# Refining a nanobody against a tail protein

The target is a tail protein from metagenomes: MARVTRTITSDAFTDPVKLSGYFNLSISGTWTGTITVQRSFDLGDTWHDVDTFTANTEEYGLEPEHTNAVYYRIGAKSSAFTGGSCNLRLSN

The starting nanobody is: QVQLVETGGGLVQAGGSLRLSCATSGFTYSNALNGWYRQAPGKERELVASIYYYGGEIYADSVKGRFTISRDNAKNTISLEMNSLKPDDTAVYYCNIRDSLFPDSSNWGQGTQVTVSS

The predicted pose of the binder on its target:
């Protein structure tokens, strides 16, 4: 089972986590800005946006690839976090 | 611009070990991606290992179980412990530090040669 968390007060991402199949995400806290979920197909070398959120969220996702490693991270891109403290989790 | 200096390369017999080190300066760890890459002659540079803010580590499949990345924040160094070396590991090894928020912010060292003889 895989899990990463981070509480951010500025632009930052969680450490990456390898995910496959169904997974959960959690965004909580008192904050403003835009949170972005990203994934990587090259072991974390480059990252691609998957989804964005502007409010607290409890959701799930699905990574259909199960042959090659796919890594995910969640956080705020440059200039995207505008205030507060935000708790981030990706897990399965 | 961050200056990166790789050390610890050399000639080693297959099955041997080496420890590479990279001195870093002035870079914050809150969003830093710290990684080791390698480039063999005639091949593209490839990621070997990386270490992240909370200590998460990623390894290329070809080195997993044989190489270990580590970070010493007090000494501002990142290291790559290479065990069970194979001739296919022969390459110039580069340390790379970048802000994960700014993909174009890559900083590369001059590289250190690792040669594994059979």
């Amino acid at each position: 089972m895989a899990r990463v968390t981070r509480t951010i007060t500025s632009d930052a991402f969680t450490d990456p986590v390898k995910l496959s199949g169904y997974f959960n995400l959690s965004i909580s806290g008192t904050w403003t800005g835009t949170i972005t979920v990203q994934r990587s197909f090259d072991l974390g070398d480059t990252w691609h946006d998957v989804d964005t959120f502007t409010a607290n969220t409890e959701e799930y996702g699905l990574e259909p690839e199960h042959t090659n490693a796919v890594y995910y991270r969640i956080g705020a891109k440059s200039s995207a976090f505008t205030g507060g403290s935000c708790n981030l989790r990706l897990s399965n | 611009q961050v200056q990166l200096v790789e050390t610890g390369g050399g000639l080693v017999q297959a099955g041997g070990s080496l420890r590479l080190s990279c001195a870093t300066s002035g870079f914050t760890y809150s969003n830093a991606l710290n990684g080791w890459y390698r480039q063999a002659p005639g091949k593209e540079r490839e990621l070997v290992a990386s270490i992240y803010y909370y200590g998460g580590e990623i390894y290329a499949d070809s080195v997993k179980g044989r190489f270990t990345i580590s970070r010493d924040n007090a000494k501002n160094t990142i290291s790559l412990e290479m065990n069970s070396l194979k001739p296919d590991d022969t390459a110039v090894y580069y340390c790379n530090i970048r802000d994960s928020l700014f993909p174009d912010s890559s900083n590369w060292g001059q590289g250190t040669q690792v040669t594994v003889s059979s």

The target site combines acidic loop residues (Asp11, Asp15, Asp45), two strand arginines (Arg6, Arg73) and nonpolar surfaces (Phe13, Pro16, Leu43, Tyr71). The nanobody meets it with its framework and all three binding loops, CDR1 to CDR3.

Every structure and outcome here is a model's prediction, untested by experiment. Each round makes replacements in the working design, the best so far. Residues below are the binder's unless assigned to the target, and numbering is sequential, not by an antibody scheme.

## Tyr52 to Asp, Tyr54 to Arg

Is this pair likely to make the binder stickier? No, it is predicted to be far less sticky, with no reliable placement. Both CDR2 tyrosines had rested against target Asp15, with Tyr54 also against target Arg6. The replacements may put like charges together, Asp52 by that aspartate and Arg54 by that arginine.

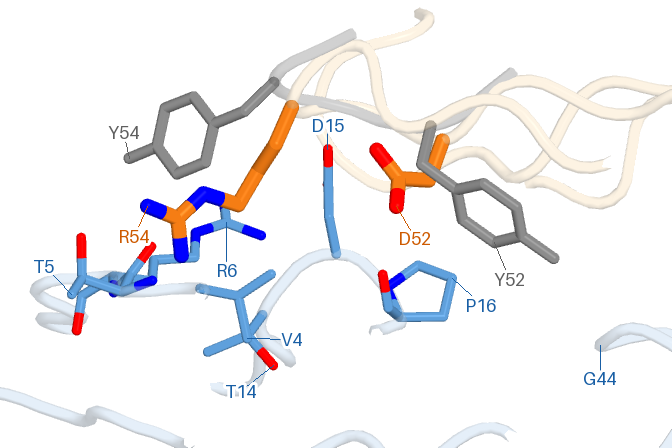
Tyr52 to Asp and Tyr54 to Arg on the earlier pose, with old side chains gray, new ones orange and target residues, including Arg6 and Asp15, blue. These views use one predicted model apiece and draw its polar contacts as dashes; a bond that most other predictions lack is treated as absent in the text.

## Ser30 to Lys, Ile58 to Arg, Arg98 to Thr, Ser100 to Thr

What is the call on these four: keep, cut or indifferent? Cut; predicted binding worsens, and the pose becomes uncertain. Ile58 had nestled among target Pro16, Leu43 and Tyr71, probably a poor home for a charge. Threonine also cannot reproduce Arg98's salt bridge to target Asp45.

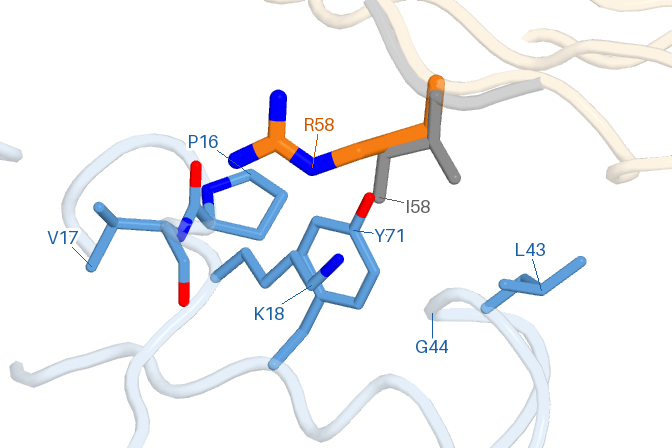
Ile58 to Arg on the earlier pose, near target Pro16, Leu43 and Tyr71.

## Tyr54 to Asp, Leu101 to Arg

Is the binder weaker or stronger with these two? Far weaker, by prediction, and no convincing complex emerges. In CDR3, Leu101 had lain against target Asp11, Phe13 and Lys77, where a long, positive arginine may fit badly.

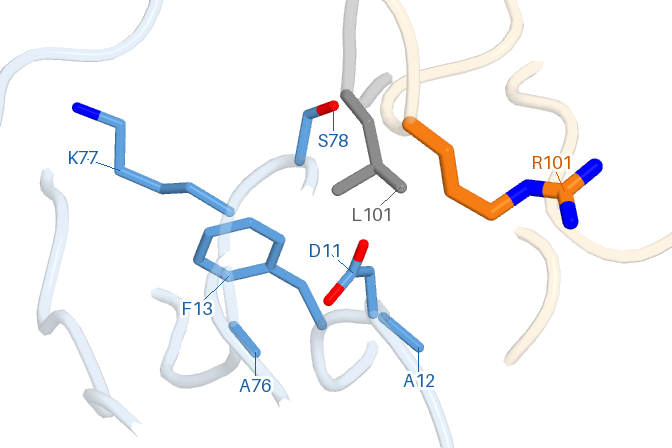
Leu101 to Arg on the earlier pose, near target Asp11, Phe13 and Lys77.

## Arg98 to Pro, Leu101 to Tyr

Is their effect on affinity positive, negative or null? The computed effect is strongly negative, with no dependable pose. Proline cannot supply Arg98's bonds to target Asp45 and may distort CDR3, while tyrosine may be too bulky at 101.

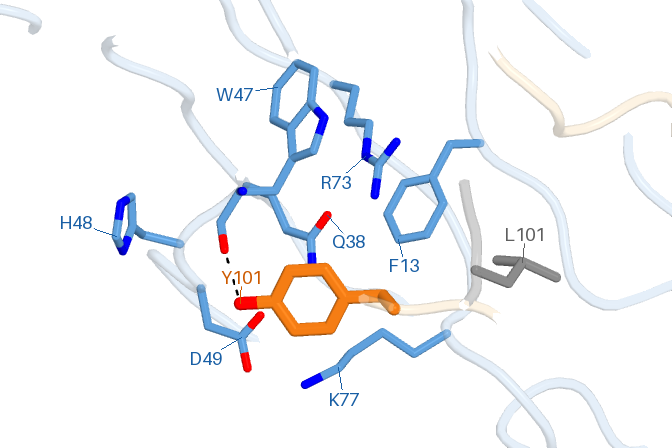
Leu101 to Tyr, with target Phe13, Trp47 and Arg73.

## Asn31 to Asp, Phe102 to Arg

Is this variant an upgrade or a downgrade? Neither; it is a predicted sideways move, so the starting design stays. In CDR1, Asp31 trades contacts with target Asp11 and Ala12 for a salt bridge to target Arg6. Arg102 only grazes target Ser78, where phenylalanine had packed, so gains and losses may cancel.

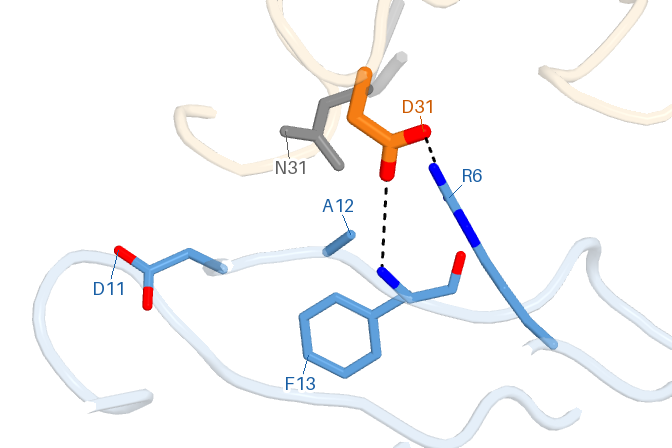
Asn31 to Asp, with target Arg6, Asp11 and Ala12.

## Ser30 to Glu, Tyr52 to Met, Ser100 to Tyr, Leu101 to Tyr

Do these replacements help or hurt? They hurt predicted binding badly and leave the placement unresolved. The Tyr52 ring had covered target Asp15 and Pro16, and two new tyrosines may crowd CDR3 near target Phe13 and Arg73.

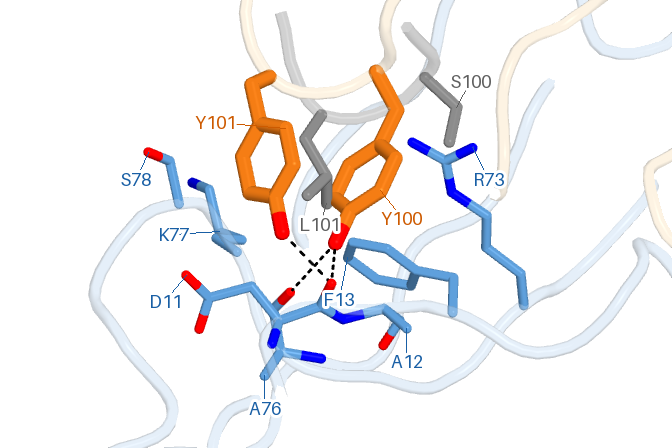
Ser100 to Tyr and Leu101 to Tyr, with target Phe13, Arg73 and Lys77.

## Tyr54 to His, Gly56 to Thr

Are these likely to make the binder stickier? Yes, it is predicted to be stickier and becomes the working design. Thr56 keeps glycine's backbone hydrogen bond to target Asp15, adds one from its hydroxyl, and presses against target Asp15 and Pro16. His54 still meets target Arg6. Threonine's added contacts plausibly help, though neither replacement is tried alone.

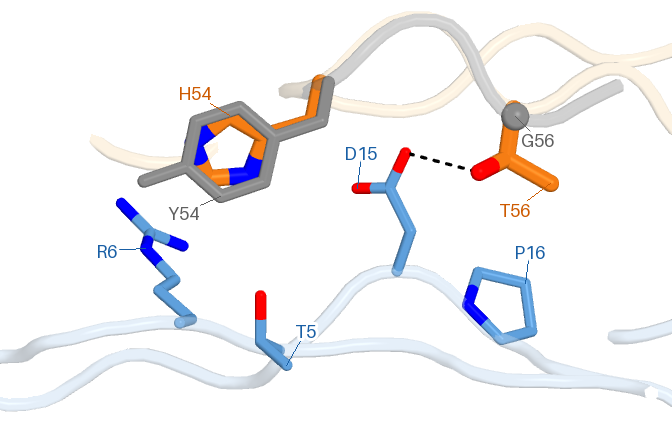
Tyr54 to His and Gly56 to Thr, with target Arg6, Asp15 and Pro16.

## Leu33 to Ile, Ile58 to Leu, Ser100 to Ala, Leu101 to Ala

Keep, cut or indifferent for this set? Keep; modelled binding improves greatly, and all four join the working design. Ala100 gains contact with target Phe13, and Ala101 forms a backbone-to-backbone hydrogen bond with target Ser78, suggesting that small side chains let CDR3 settle closer. Ile33 hardly reaches the target, and Leu58 retains target Pro16 and Tyr71. The gain comes even though Arg98 loses its salt bridge.

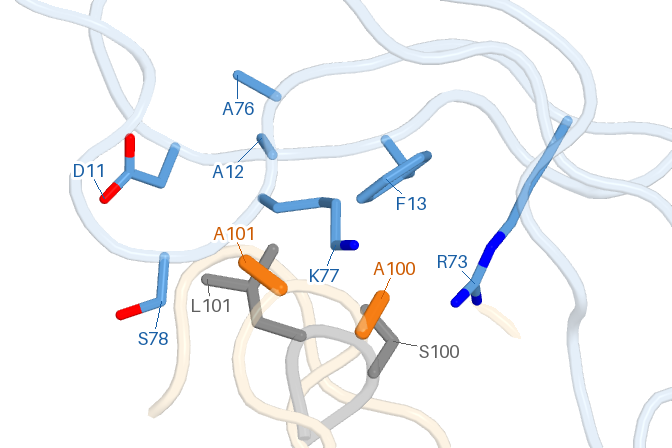
Ser100 to Ala and Leu101 to Ala, with target Phe13, Arg73 and Ser78.

## Asn31 to Ile, Gly55 to Gln, Tyr59 to Lys, Phe102 to Leu

Weaker or stronger with these four? Far weaker in the model, which docks the binder differently. Ile31 lacks asparagine's hydrogen bonds to target Arg6 and Phe13, and Gln55 loses glycine's backbone bond to target Asp15. With the whole pose changed, blame is hard to assign.

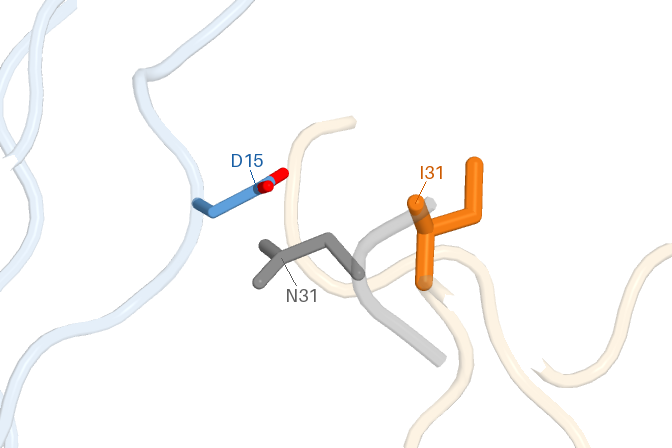
Asn31 to Ile near target Asp15, with the earlier binder laid onto the variant's pose.

## Ser30 to Gln, Asn31 to Phe, Thr56 to His, Ala100 to Glu

Is the effect on affinity positive, negative or null here? It is predicted to be sharply negative, without a trustworthy pose. All four side chains grow, which may crowd the interface. Phe31 cannot hydrogen bond as asparagine does, and His56 lacks the hydroxyl that had engaged target Asp15.

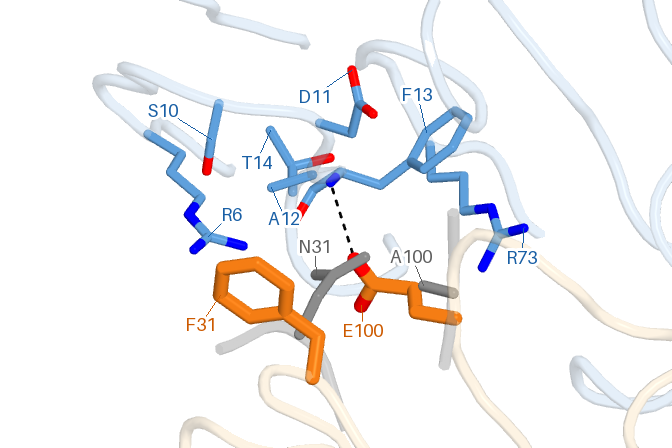
Asn31 to Phe and Ala100 to Glu, with target Arg6, Phe13 and Arg73.

## Asn31 to Asp, His54 to Glu

Is this pair an upgrade or a downgrade for binding? A predicted upgrade, and both enter the working design. Each acid forms a salt bridge with target Arg6, apparently outweighing Glu54's closeness to the negative target Asp15. Asp31 brings no net gain in its earlier round alongside Arg102, so its value may depend on the other residues.

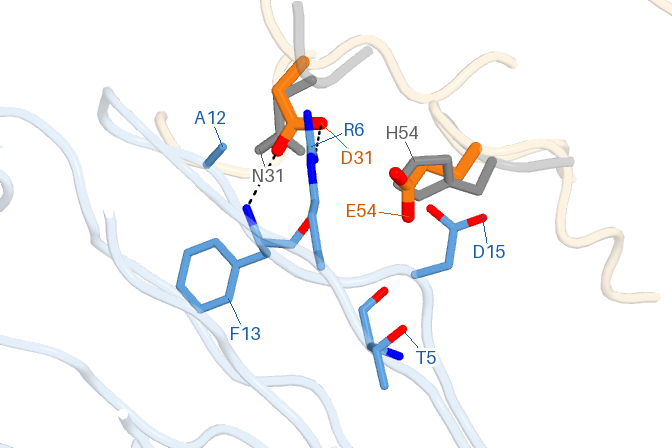
Asn31 to Asp and His54 to Glu, with target Arg6, Phe13 and Asp15.

## Tyr52 to Gly, Glu54 to Ser

Does this combination help or hurt? It hurts computed binding severely. Gly52 gives up nearly all the ring's packing on target Asp15 and Pro16. Ser54 keeps its backbone bond but loses the packing and salt bridge with target Arg6. Either loss could explain the drop.

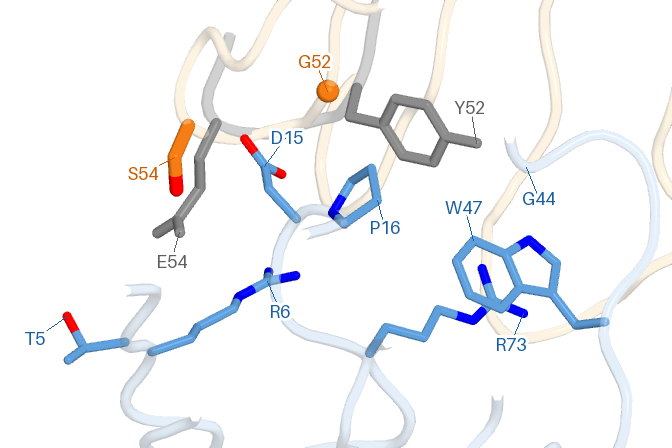
Tyr52 to Gly and Glu54 to Ser, with target Arg6, Asp15 and Pro16.

## Asp31 to Asn, Leu58 to Pro

Is a stickier binder likely from these two? No, a far less sticky one is expected. Asn31 reduces the salt bridge with target Arg6 to a hydrogen bond, and Pro58 loses touch with target Pro16. Since earlier working designs carry Asn31, suspicion falls more on proline, which may strain the backbone.

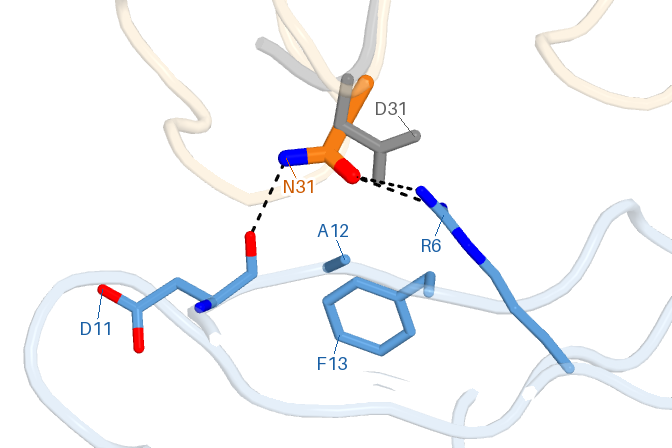
Asp31 to Asn, with target Arg6, Asp11 and Ala12.

## Tyr53 to Asn, Ala100 to Asp

What is the call on this pair: keep, cut or indifferent? Cut; predicted binding worsens. Asp100 gains a salt bridge to target Arg73 but leaves target Phe13, while Asn53 exchanges packing against target Arg6 for a backbone bond to target Asp15. The new polar contacts seem not to repay the lost packing.

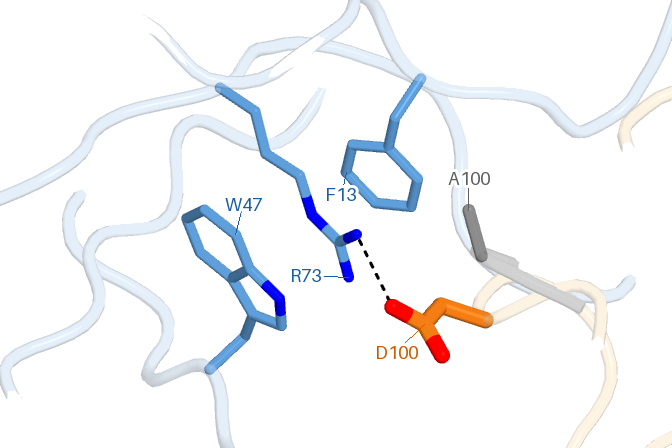
Ala100 to Asp, with target Phe13, Trp47 and Arg73.

## Tyr52 to Ser, Tyr53 to Phe, Arg98 to Thr, Phe102 to Asp

Is this binder weaker or stronger? Far weaker, the model predicts, and it cannot be placed with confidence. Shorter side chains probably forfeit Tyr52's cover of target Pro16, Arg98's bonds to the backbone of target Gly44 and Asp45, and Phe102's contact with target Ser78.

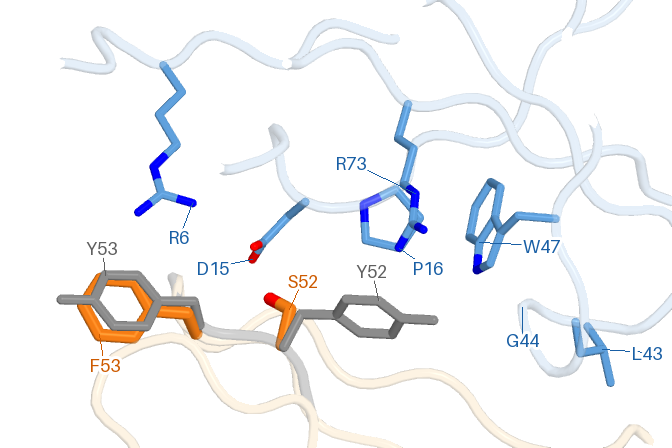
Tyr52 to Ser and Tyr53 to Phe on the earlier pose, near target Arg6, Asp15 and Pro16.

## Asp31 to Ile, Tyr52 to Met, Glu54 to Gln, Thr56 to Lys

Is this set's effect on affinity positive, negative or null? Strongly negative by prediction, with no clear binding pose. It removes both acids paired with target Arg6, along with the ring and hydroxyl that meet target Asp15, likely loosening two anchors at once.

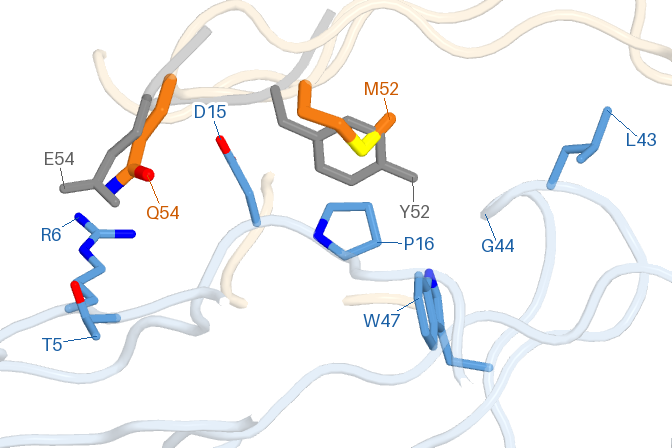
Tyr52 to Met and Glu54 to Gln, with target Arg6, Asp15 and Pro16.

## What does this target want from a binder?

The best design carries Asn31 to Asp, Leu33 to Ile, Tyr54 to Glu, Gly56 to Thr, Ile58 to Leu, Ser100 to Ala and Leu101 to Ala. It is predicted to bind far better than the start, with a confidently modelled interface.

Its sequence is: QVQLVETGGGLVQAGGSLRLSCATSGFTYSDAINGWYRQAPGKERELVASIYYEGTELYADSVKGRFTISRDNAKNTISLEMNSLKPDDTAVYYCNIRDAAFPDSSNWGQGTQVTVSS

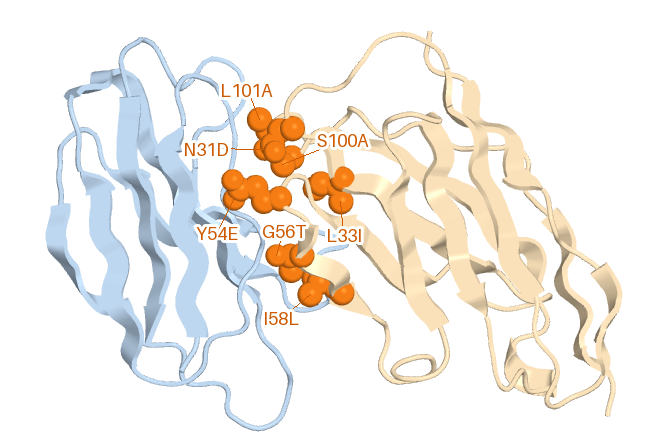
The final complex, with the target pale blue, the binder pale orange and side chains that differ from the start as orange spheres.

The predictions favor acids at 31 and 54 around target Arg6, and Tyr52 and Thr56 against target Asp15 and Pro16, with the backbone of 54 to 56 bonding to that aspartate. They favor an aliphatic residue at 58 by target Pro16 and Tyr71, Arg98 and framework Tyr37 at target Asp45, and small alanines at 100 and 101 near target Phe13 and Ser78.

They disfavor replacing Tyr52 or Arg98, hydrophobic residues at 31, proline or arginine at 58, and bulk or charge at 100 and 101. Because every round combines replacements, each of these preferences remains an inference.